Changes to a nanobody against an archaeal plasmid stabilization protein

The nanobody covered a largely helical surface of the plasmid stabilization protein from Candidatus Diapherotrites archaeon, where nonpolar side chains lay among lysines, an arginine and glutamates, next to a short strand. All structures and binding outcomes described here were computed, and none came from an assay.

Target sequence: MVYEIEYSSRARRELKKLDKSIAMQVLKGVEKIAEKPFLAKPLSNVFKNKRSEHTGKYRVVFSIKGNTIIIAKIEHRKKAYRKP

Starting nanobody sequence: QVQLVESGGGLVQSGDSLRLSCTASGRDAIYPLMGWYRQAPGKRRELVADIMLTGSANYADSVKGRFTISRDNTKDTVYLQMNSLKPEDTAVYYCNADDVLEDENYWGKGTQVTVSS

A model of the two together, with the target as the first chain:
């Protein structure tokens, strides 16, 4: 199944703040999410129509409508644990 | 202000190969999807192949097995290797790129590919 990817205005503004190489890494992660979007967890019991997954240091929040994945926001996770 | 610059077209004989390239000029832009379309006289513009940032590619049935699309993300450049060319591949080939940051879709001016018998 092939999903179309749409980006909200918020997600685009968040991407514009990133260095290009980091933004490209995040976008590659979005493409991977779109391959199997139902593997991502629902955001919460309250916002069950939204899902989230991470790509590196960033969390991607999205919804699925038909054959389209709508990227709602991309936000910096708190710093991930790093091994010494 | 993004420009897509195609190159590599020309006149060849049936069975020959050509390699097209297209570079997008937007320094800060990011193109999650880049690809090639073609239009023969009297026909609609049709998708030939496109490719995602991850390298995942999609091909029209008429070119599958003969054409290979690839991209260099460091140069914002997409390539189309066209092998075993046939007269029915004769068309103007257009580069296309989707700019995620500005939510814009751009087209190149096209490059002619002519395949003689």

Residues are numbered sequentially along each chain, not by an antibody scheme. At the start, the binder's CDR1 loop lay against target Lys20, Ala23, Met24 and Leu27, and CDR2 spanned target Leu27 to Lys32. CDR3 met target Tyr7, Arg12, Leu15 and Lys16. Every change was made in the binder, on the best design so far.

Round 1 changed Pro32 to Phe in CDR1, where the proline only grazed target Leu27 and Glu31. Due to this change, the predicted interaction was severely undermined. No reliable pose emerged. The aromatic ring may have been too large for the space, or the loop may have needed proline's rigidity.

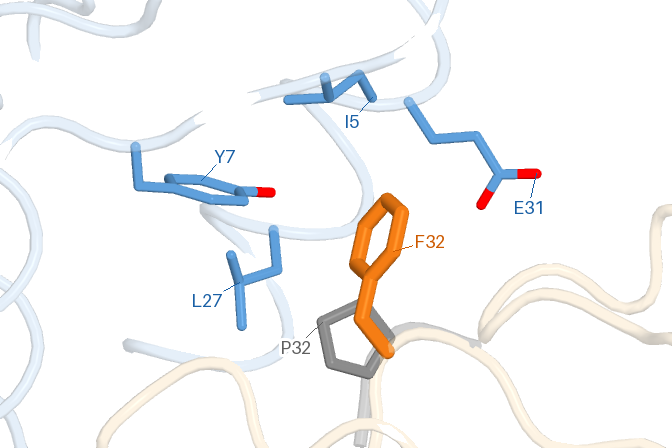
Pro32 to Phe near target Ile5, Tyr7, Leu27 and Glu31, with the old side chain gray, the new one orange and target residues blue. Here and below, any dashes link polar atoms that lie close in one sampled model; the text counts only contacts that most of the models share.

Round 2 combined Asp28 to Pro, Ile30 to Lys and Leu53 to Phe. Asp28 had brushed target Lys20, and Ile30 had packed on Lys20, Ala23, Met24 and Leu27. Leu53 had rested on target Leu27 and Lys28, with a backbone hydrogen bond to Glu31. Judged against the best design so far, the combination conferred greatly diminished predicted binding. Its placement was uncertain. Putting a positive charge on a largely nonpolar patch beside a lysine was one plausible cause, though not an isolated one.

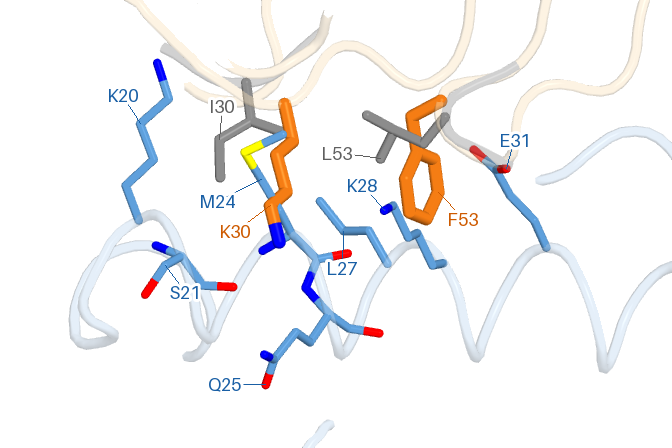
Leu53 to Phe and Ile30 to Lys, laid onto the earlier pose, near target Lys20, Met24, Leu27, Lys28 and Glu31.

Round 3 changed Leu53 to Val, shortening the CDR2 side chain that lay on target Leu27 and Lys28. Within the binder, this change sharply decreased the predicted affinity. No dependable pose was found. Valine is also nonpolar, so leucine's reach and shape probably mattered.

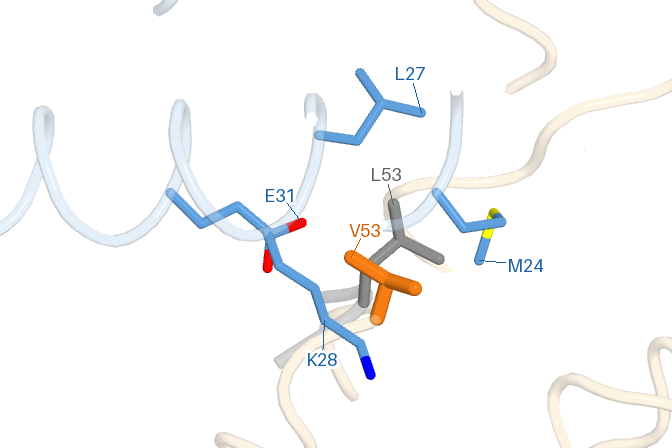
Leu53 to Val near target Met24, Leu27, Lys28 and Glu31.

Round 4 changed Met52 to Arg in CDR2, where methionine had packed on target Glu31. Carrying arginine, the binder was improved in predicted binding and became the best design so far. Arg52 hydrogen-bonded to the backbone of target Tyr3 and packed on Ile5 and Glu31, although binder Arg27 lost its backbone hydrogen bond to target Lys20. The long side chain apparently tied CDR2 to the neighboring strand, and its charge may have suited the nearby glutamate.

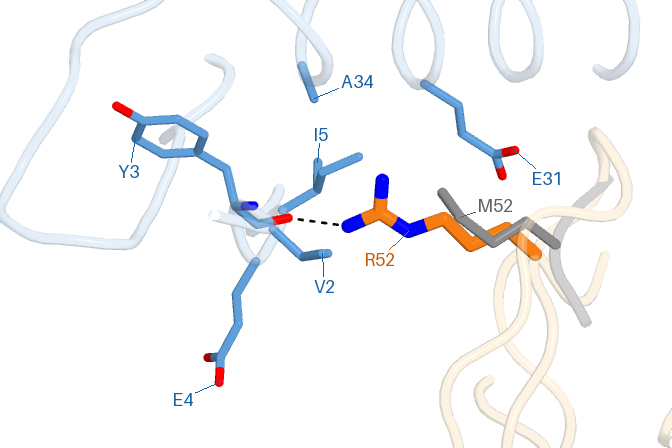
Met52 to Arg near target Tyr3, Glu4, Ile5, Glu31 and Ala34.

Round 5 combined Arg52 to Val, Thr54 to Trp and Val100 to Asp. Arg52 had reached the target strand, and Thr54 had packed on target Lys28 and Glu31 and hydrogen-bonded to the latter. Val100, in CDR3, had packed on target Tyr7, with a backbone hydrogen bond to Arg12. Due to these changes, the modelled interaction was greatly weakened. The binder could not be placed with confidence. Lost reach at 52, bulk at 54 or charge at 100 could each have contributed.

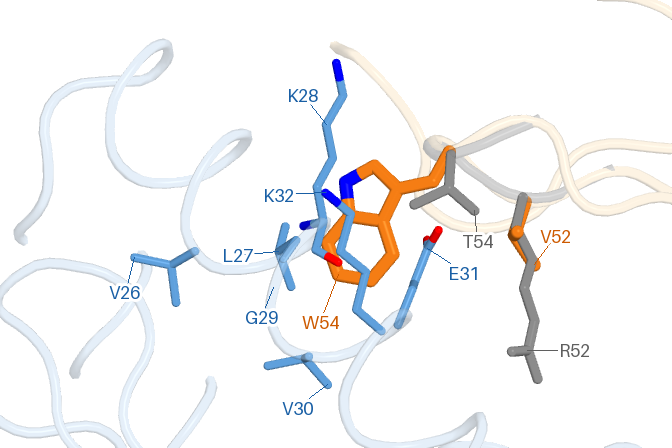
Thr54 to Trp and Arg52 to Val, laid onto the earlier pose, near target Leu27, Lys28, Glu31 and Lys32.

Round 6 combined Arg52 to Asn, Val100 to Leu and Asp103 to Asn. The old residues had contacted the target's Tyr3 backbone, packed on its Tyr7 and formed a salt bridge with its Arg12, respectively. Against the best design so far, the set conferred much poorer predicted binding. Asn52 hydrogen-bonded to target Glu31 but missed the strand, Leu100 added packing on Leu27, and Asn103 hydrogen-bonded to Arg12. The new contacts apparently did not make up for the lost strand contact and charge pair.

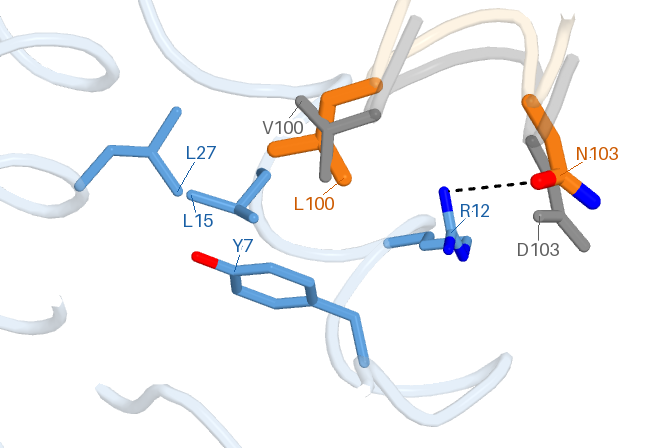
Val100 to Leu and Asp103 to Asn near target Tyr7, Arg12, Leu15 and Leu27.

Round 7 combined Leu53 to Val, Thr54 to Asn and Leu101 to Met. The CDR2 pair had covered target Leu27, Lys28 and Glu31, and Leu101 had packed on Leu15 and Lys16. Together, these changes decreased the binder's predicted affinity. Val53 kept its contacts in this setting and added target Met24, but Asn54 no longer touched Lys28 and Met101 left Leu15. Binder Ile30 also lost target Lys20 and Met24. Poorer packing at several sites may have outweighed a new salt bridge between binder Asp28 and target Lys20.

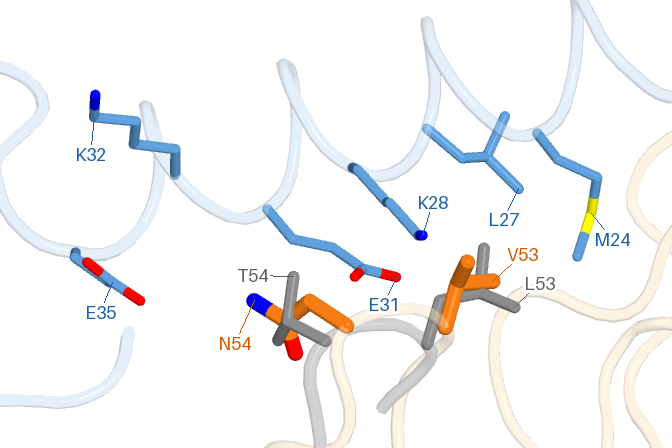
Leu53 to Val and Thr54 to Asn near target Met24, Leu27, Lys28, Glu31 and Lys32.

Round 8 changed Met34 to Leu at a CDR1 position with no steady target contact. Carrying leucine, the binder was essentially unchanged in predicted binding, and the change was not kept. Leu34 also stayed clear of the target, which probably explained the tolerance. Binder Arg52 lost its packing on target Ile5 without evident cost.

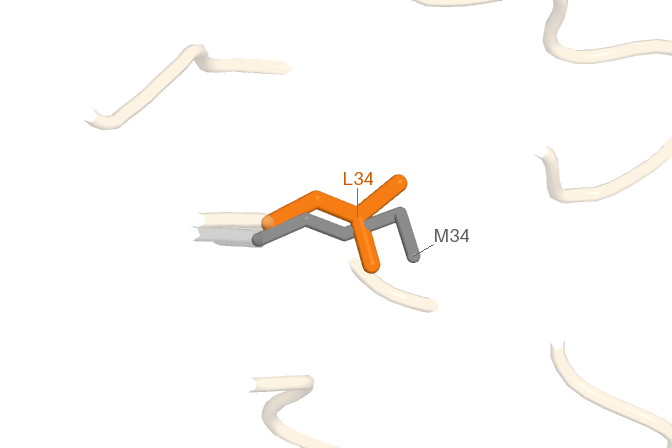
Met34 to Leu, with no target residue close enough to be drawn.

Round 9 changed Asp103 to Glu, lengthening the side chain that packed and formed a salt bridge with target Arg12. The predicted interaction was undisturbed by this change, and aspartate stayed. Glu103 made the same contacts, suggesting that the flexible arginine could meet an acid of either length.

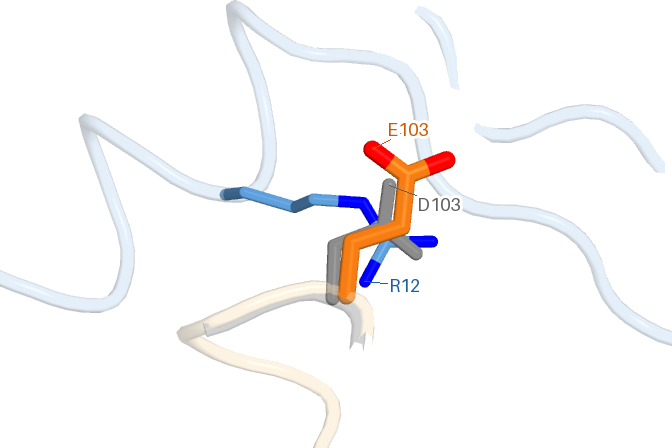
Asp103 to Glu beside target Arg12.

Round 10 combined Arg52 to Leu, Leu53 to Ile and Glu102 to Ser. Arg52 had touched target Tyr3, Ile5 and Glu31, Leu53 had packed on Leu27 and Lys28, and Glu102 had formed a salt bridge with Lys16. Judged against the best design so far, these changes conferred far weaker computed binding. The pose was unresolved. Leucine could not supply arginine's side-chain hydrogen bond, and isoleucine branches close to the backbone as valine does, but their effects were not separated.

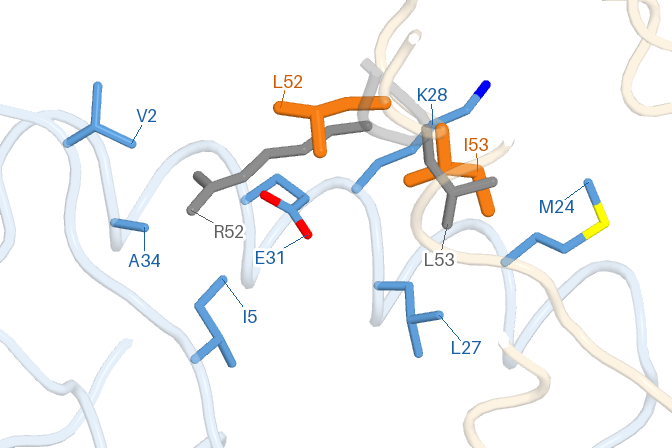
Leu53 to Ile and Arg52 to Leu near target Ile5, Met24, Leu27, Lys28 and Glu31.

Round 11 changed Asp103 to Trp, replacing the acidic partner of target Arg12. This change lowered the binder's predicted affinity. Trp103 still packed on the arginine but formed no salt bridge. Since glutamate had been tolerated, the missing negative charge was a likely reason.

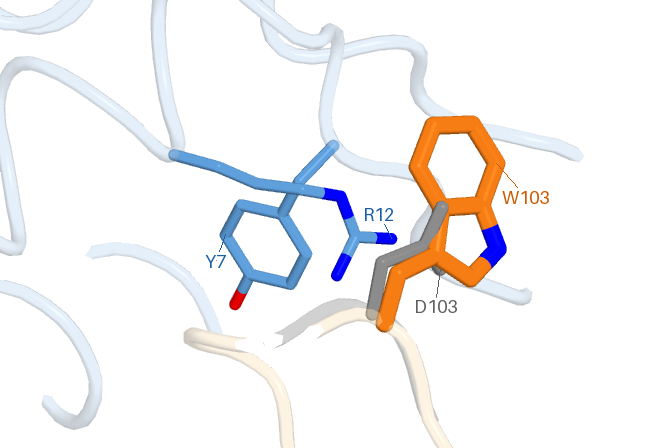
Asp103 to Trp near target Tyr7 and Arg12.

Round 12 changed Pro32 to Glu at the position lightly touching target Leu27 and Glu31. With glutamate there, the binder was impaired in predicted binding. Glu32 packed on and hydrogen-bonded to target Tyr7 but sat near the like charge of Glu31, and binder Arg52 lost its contacts with target Tyr3 and Ile5. Repulsion probably contributed, while the earlier phenylalanine result suggested that proline's compact shape also mattered.

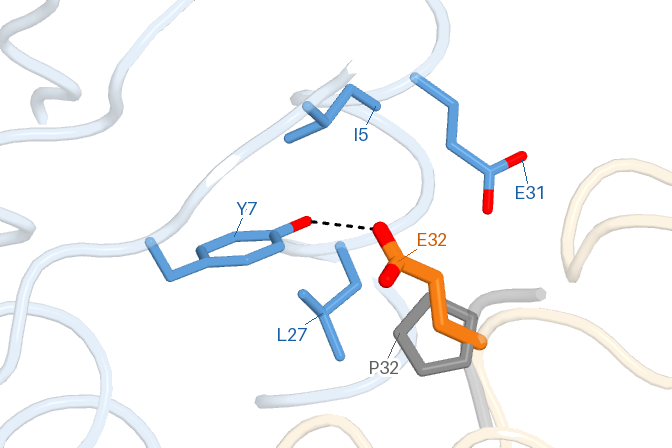
Pro32 to Glu near target Ile5, Tyr7, Leu27 and Glu31.

Round 13 combined Ile30 to Lys, Pro32 to Leu and Thr54 to Ala. Ile30 had packed on target Lys20, Met24 and Leu27, Pro32 had skimmed Leu27 and Glu31, and Thr54 had engaged Lys28 and Glu31. Due to these changes, the predicted interaction was heavily undermined. No credible pose was obtained. Both CDR1 positions had been altered in earlier unfavorable variants, but no single cause could be assigned.

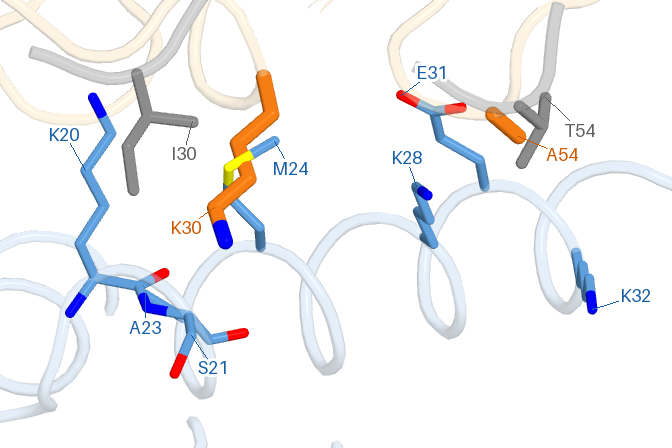
Thr54 to Ala and Ile30 to Lys, laid onto the earlier pose, near target Lys20, Ala23, Met24, Lys28 and Glu31.

Round 14 changed Glu102 to Arg, reversing the charge that paired with target Lys16. Relative to the best design so far, this conferred no appreciable change in predicted binding, and it was not retained. Arg102 made no steady contact, and binder Arg52 again left target Ile5. The salt bridge apparently contributed little, perhaps because it was exposed to water.

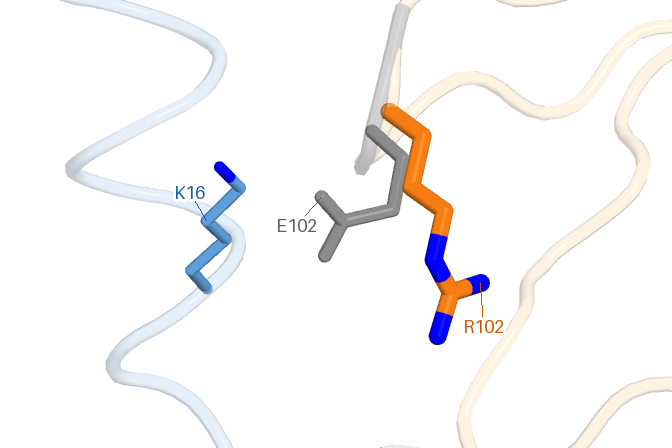
Glu102 to Arg near target Lys16.

Round 15 changed Val100 to Met, where valine had packed on target Tyr7 and made a backbone hydrogen bond to Arg12. Within the binder, this change greatly reduced the predicted affinity. Met100 kept both interactions, so the contacts did not explain the result.

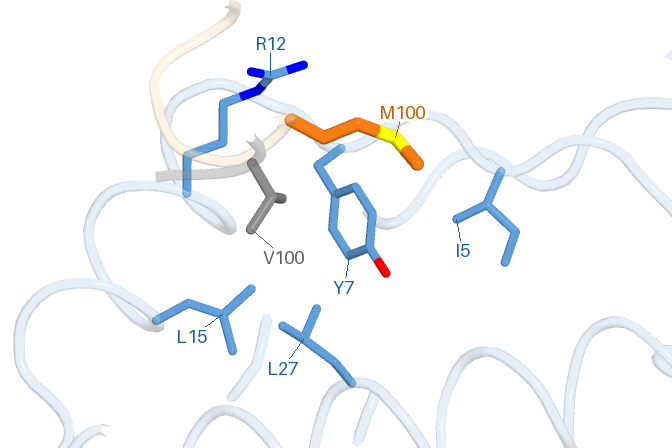
Val100 to Met near target Ile5, Tyr7, Arg12, Leu15 and Leu27.

Round 16 changed Leu53 to Lys at the position resting on target Leu27 and Lys28. Carrying lysine, the binder was severely impaired in predicted binding. It had no well-defined pose. A positive charge probably suited neither target residue, and lysine, like the other replacements, lacked leucine's shape.

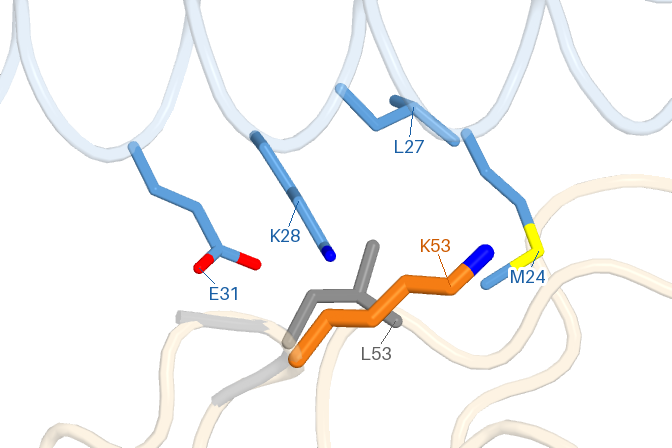
Leu53 to Lys, laid onto the earlier pose, near target Met24, Leu27, Lys28 and Glu31.

Round 17 combined Asp28 to Glu, Thr54 to Ile and Asp98 to Tyr. Asp28 had grazed target Lys20, Thr54 had packed on Lys28 and Glu31 and hydrogen-bonded to Glu31, and Asp98 in CDR3 had made no steady contact. Due to these changes, the predicted interaction was reinforced, and all three were carried forward. Glu28 packed on target Lys20, while Tyr98 remained out of contact. Ile54 gave up the side-chain hydrogen bond, kept the backbone one and added packing on target Lys32. Binder Leu53 gained target Met24 and Glu31, and binder Ser56 hydrogen-bonded to target Glu35. Closer seating of CDR2 against the nonpolar stems of the charged side chains was a plausible reason, though no change could be credited alone.

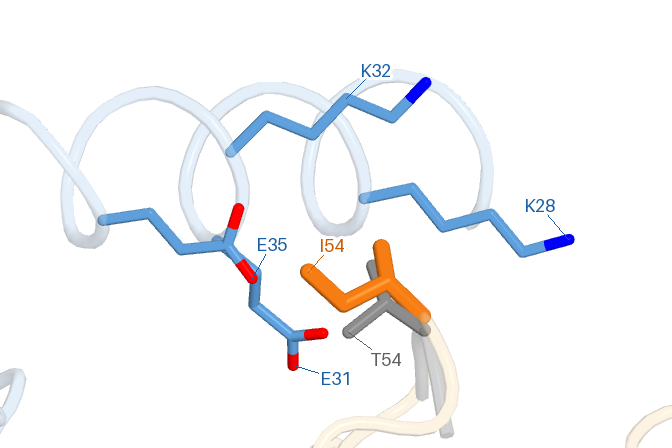
Thr54 to Ile near target Lys28, Glu31, Lys32 and Glu35.

Round 18 changed Glu28 to Asp, shortening the side chain that packed on target Lys20. Judged against the best design so far, the reversal made no real difference to predicted binding, and glutamate stayed. Asp28 had no steady contact. The preceding gain therefore probably came from Ile54, Tyr98 or both.

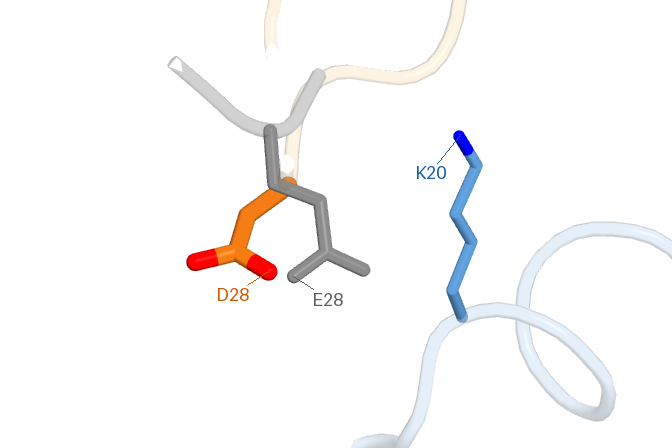
Glu28 to Asp near target Lys20.

Round 19 combined Arg52 to Ser, Ile54 to Ser and Glu102 to Asp. Arg52 had contacted target Tyr3, Ile5 and Glu31, Ile54 had packed on Lys28, Glu31 and Lys32, and Glu102 had paired with Lys16. These changes decreased the binder's predicted affinity. Both serines hydrogen-bonded to target Glu31, but the strand contact, the packing at 54 and the Lys16 salt bridge were gone. Because that bridge had seemed dispensable, the smaller CDR2 side chains were the likelier cause.

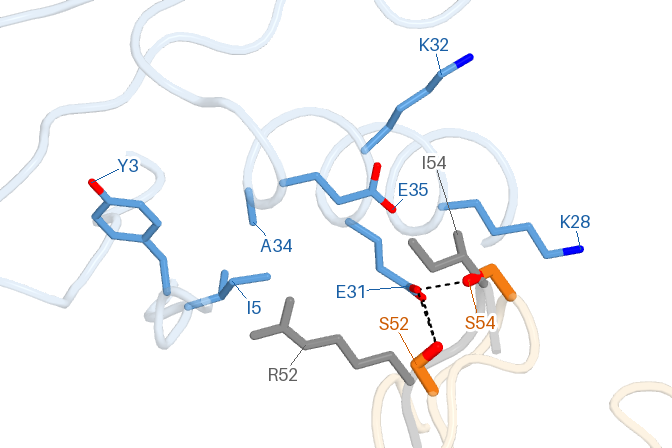
Ile54 to Ser and Arg52 to Ser near target Tyr3, Ile5, Lys28, Glu31, Lys32 and Glu35.

The best design overall came from round 17 and carried Asp28 to Glu, Met52 to Arg, Thr54 to Ile and Asp98 to Tyr. It was predicted to bind far better than the start, with a confidently modelled interface.

Final nanobody sequence: QVQLVESGGGLVQSGDSLRLSCTASGREAIYPLMGWYRQAPGKRRELVADIRLIGSANYADSVKGRFTISRDNTKDTVYLQMNSLKPEDTAVYYCNAYDVLEDENYWGKGTQVTVSS

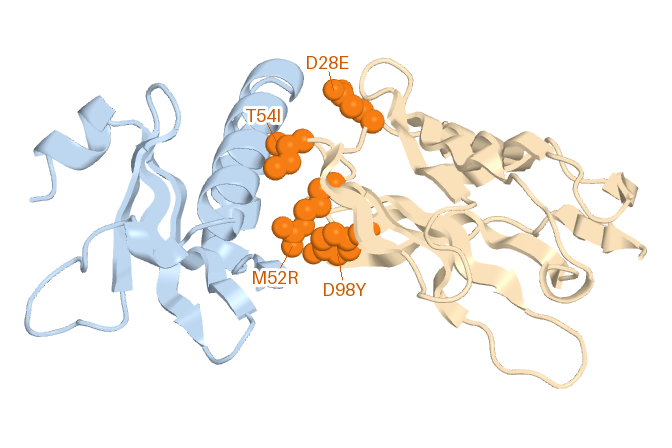
The final complex, with the target pale blue, the binder pale orange and side chains that differ from the start as orange spheres.

The predictions favored an interface centered on CDR2: arginine at binder position 52 to reach the target's Tyr3 backbone, and leucine at 53 on target Met24, Leu27 and Lys28. Isoleucine at 54 suited the stems of target Lys28, Glu31 and Lys32, although it was never tried alone. CDR1 did best with nonpolar Ile30 on the helix and compact Pro32. In CDR3, the predictions favored Val100 against target Tyr7, Leu101 on Leu15 and Lys16, and an acid at 103 near Arg12, though only packing remained at 103 in the final model. Binder positions 28, 34 and 102 tolerated the single changes tried. The predictions argued against positive charge on the nonpolar helix patch, acid or bulk at 32, longer side chains at 100, and giving up reach and packing in CDR2 for short polar residues.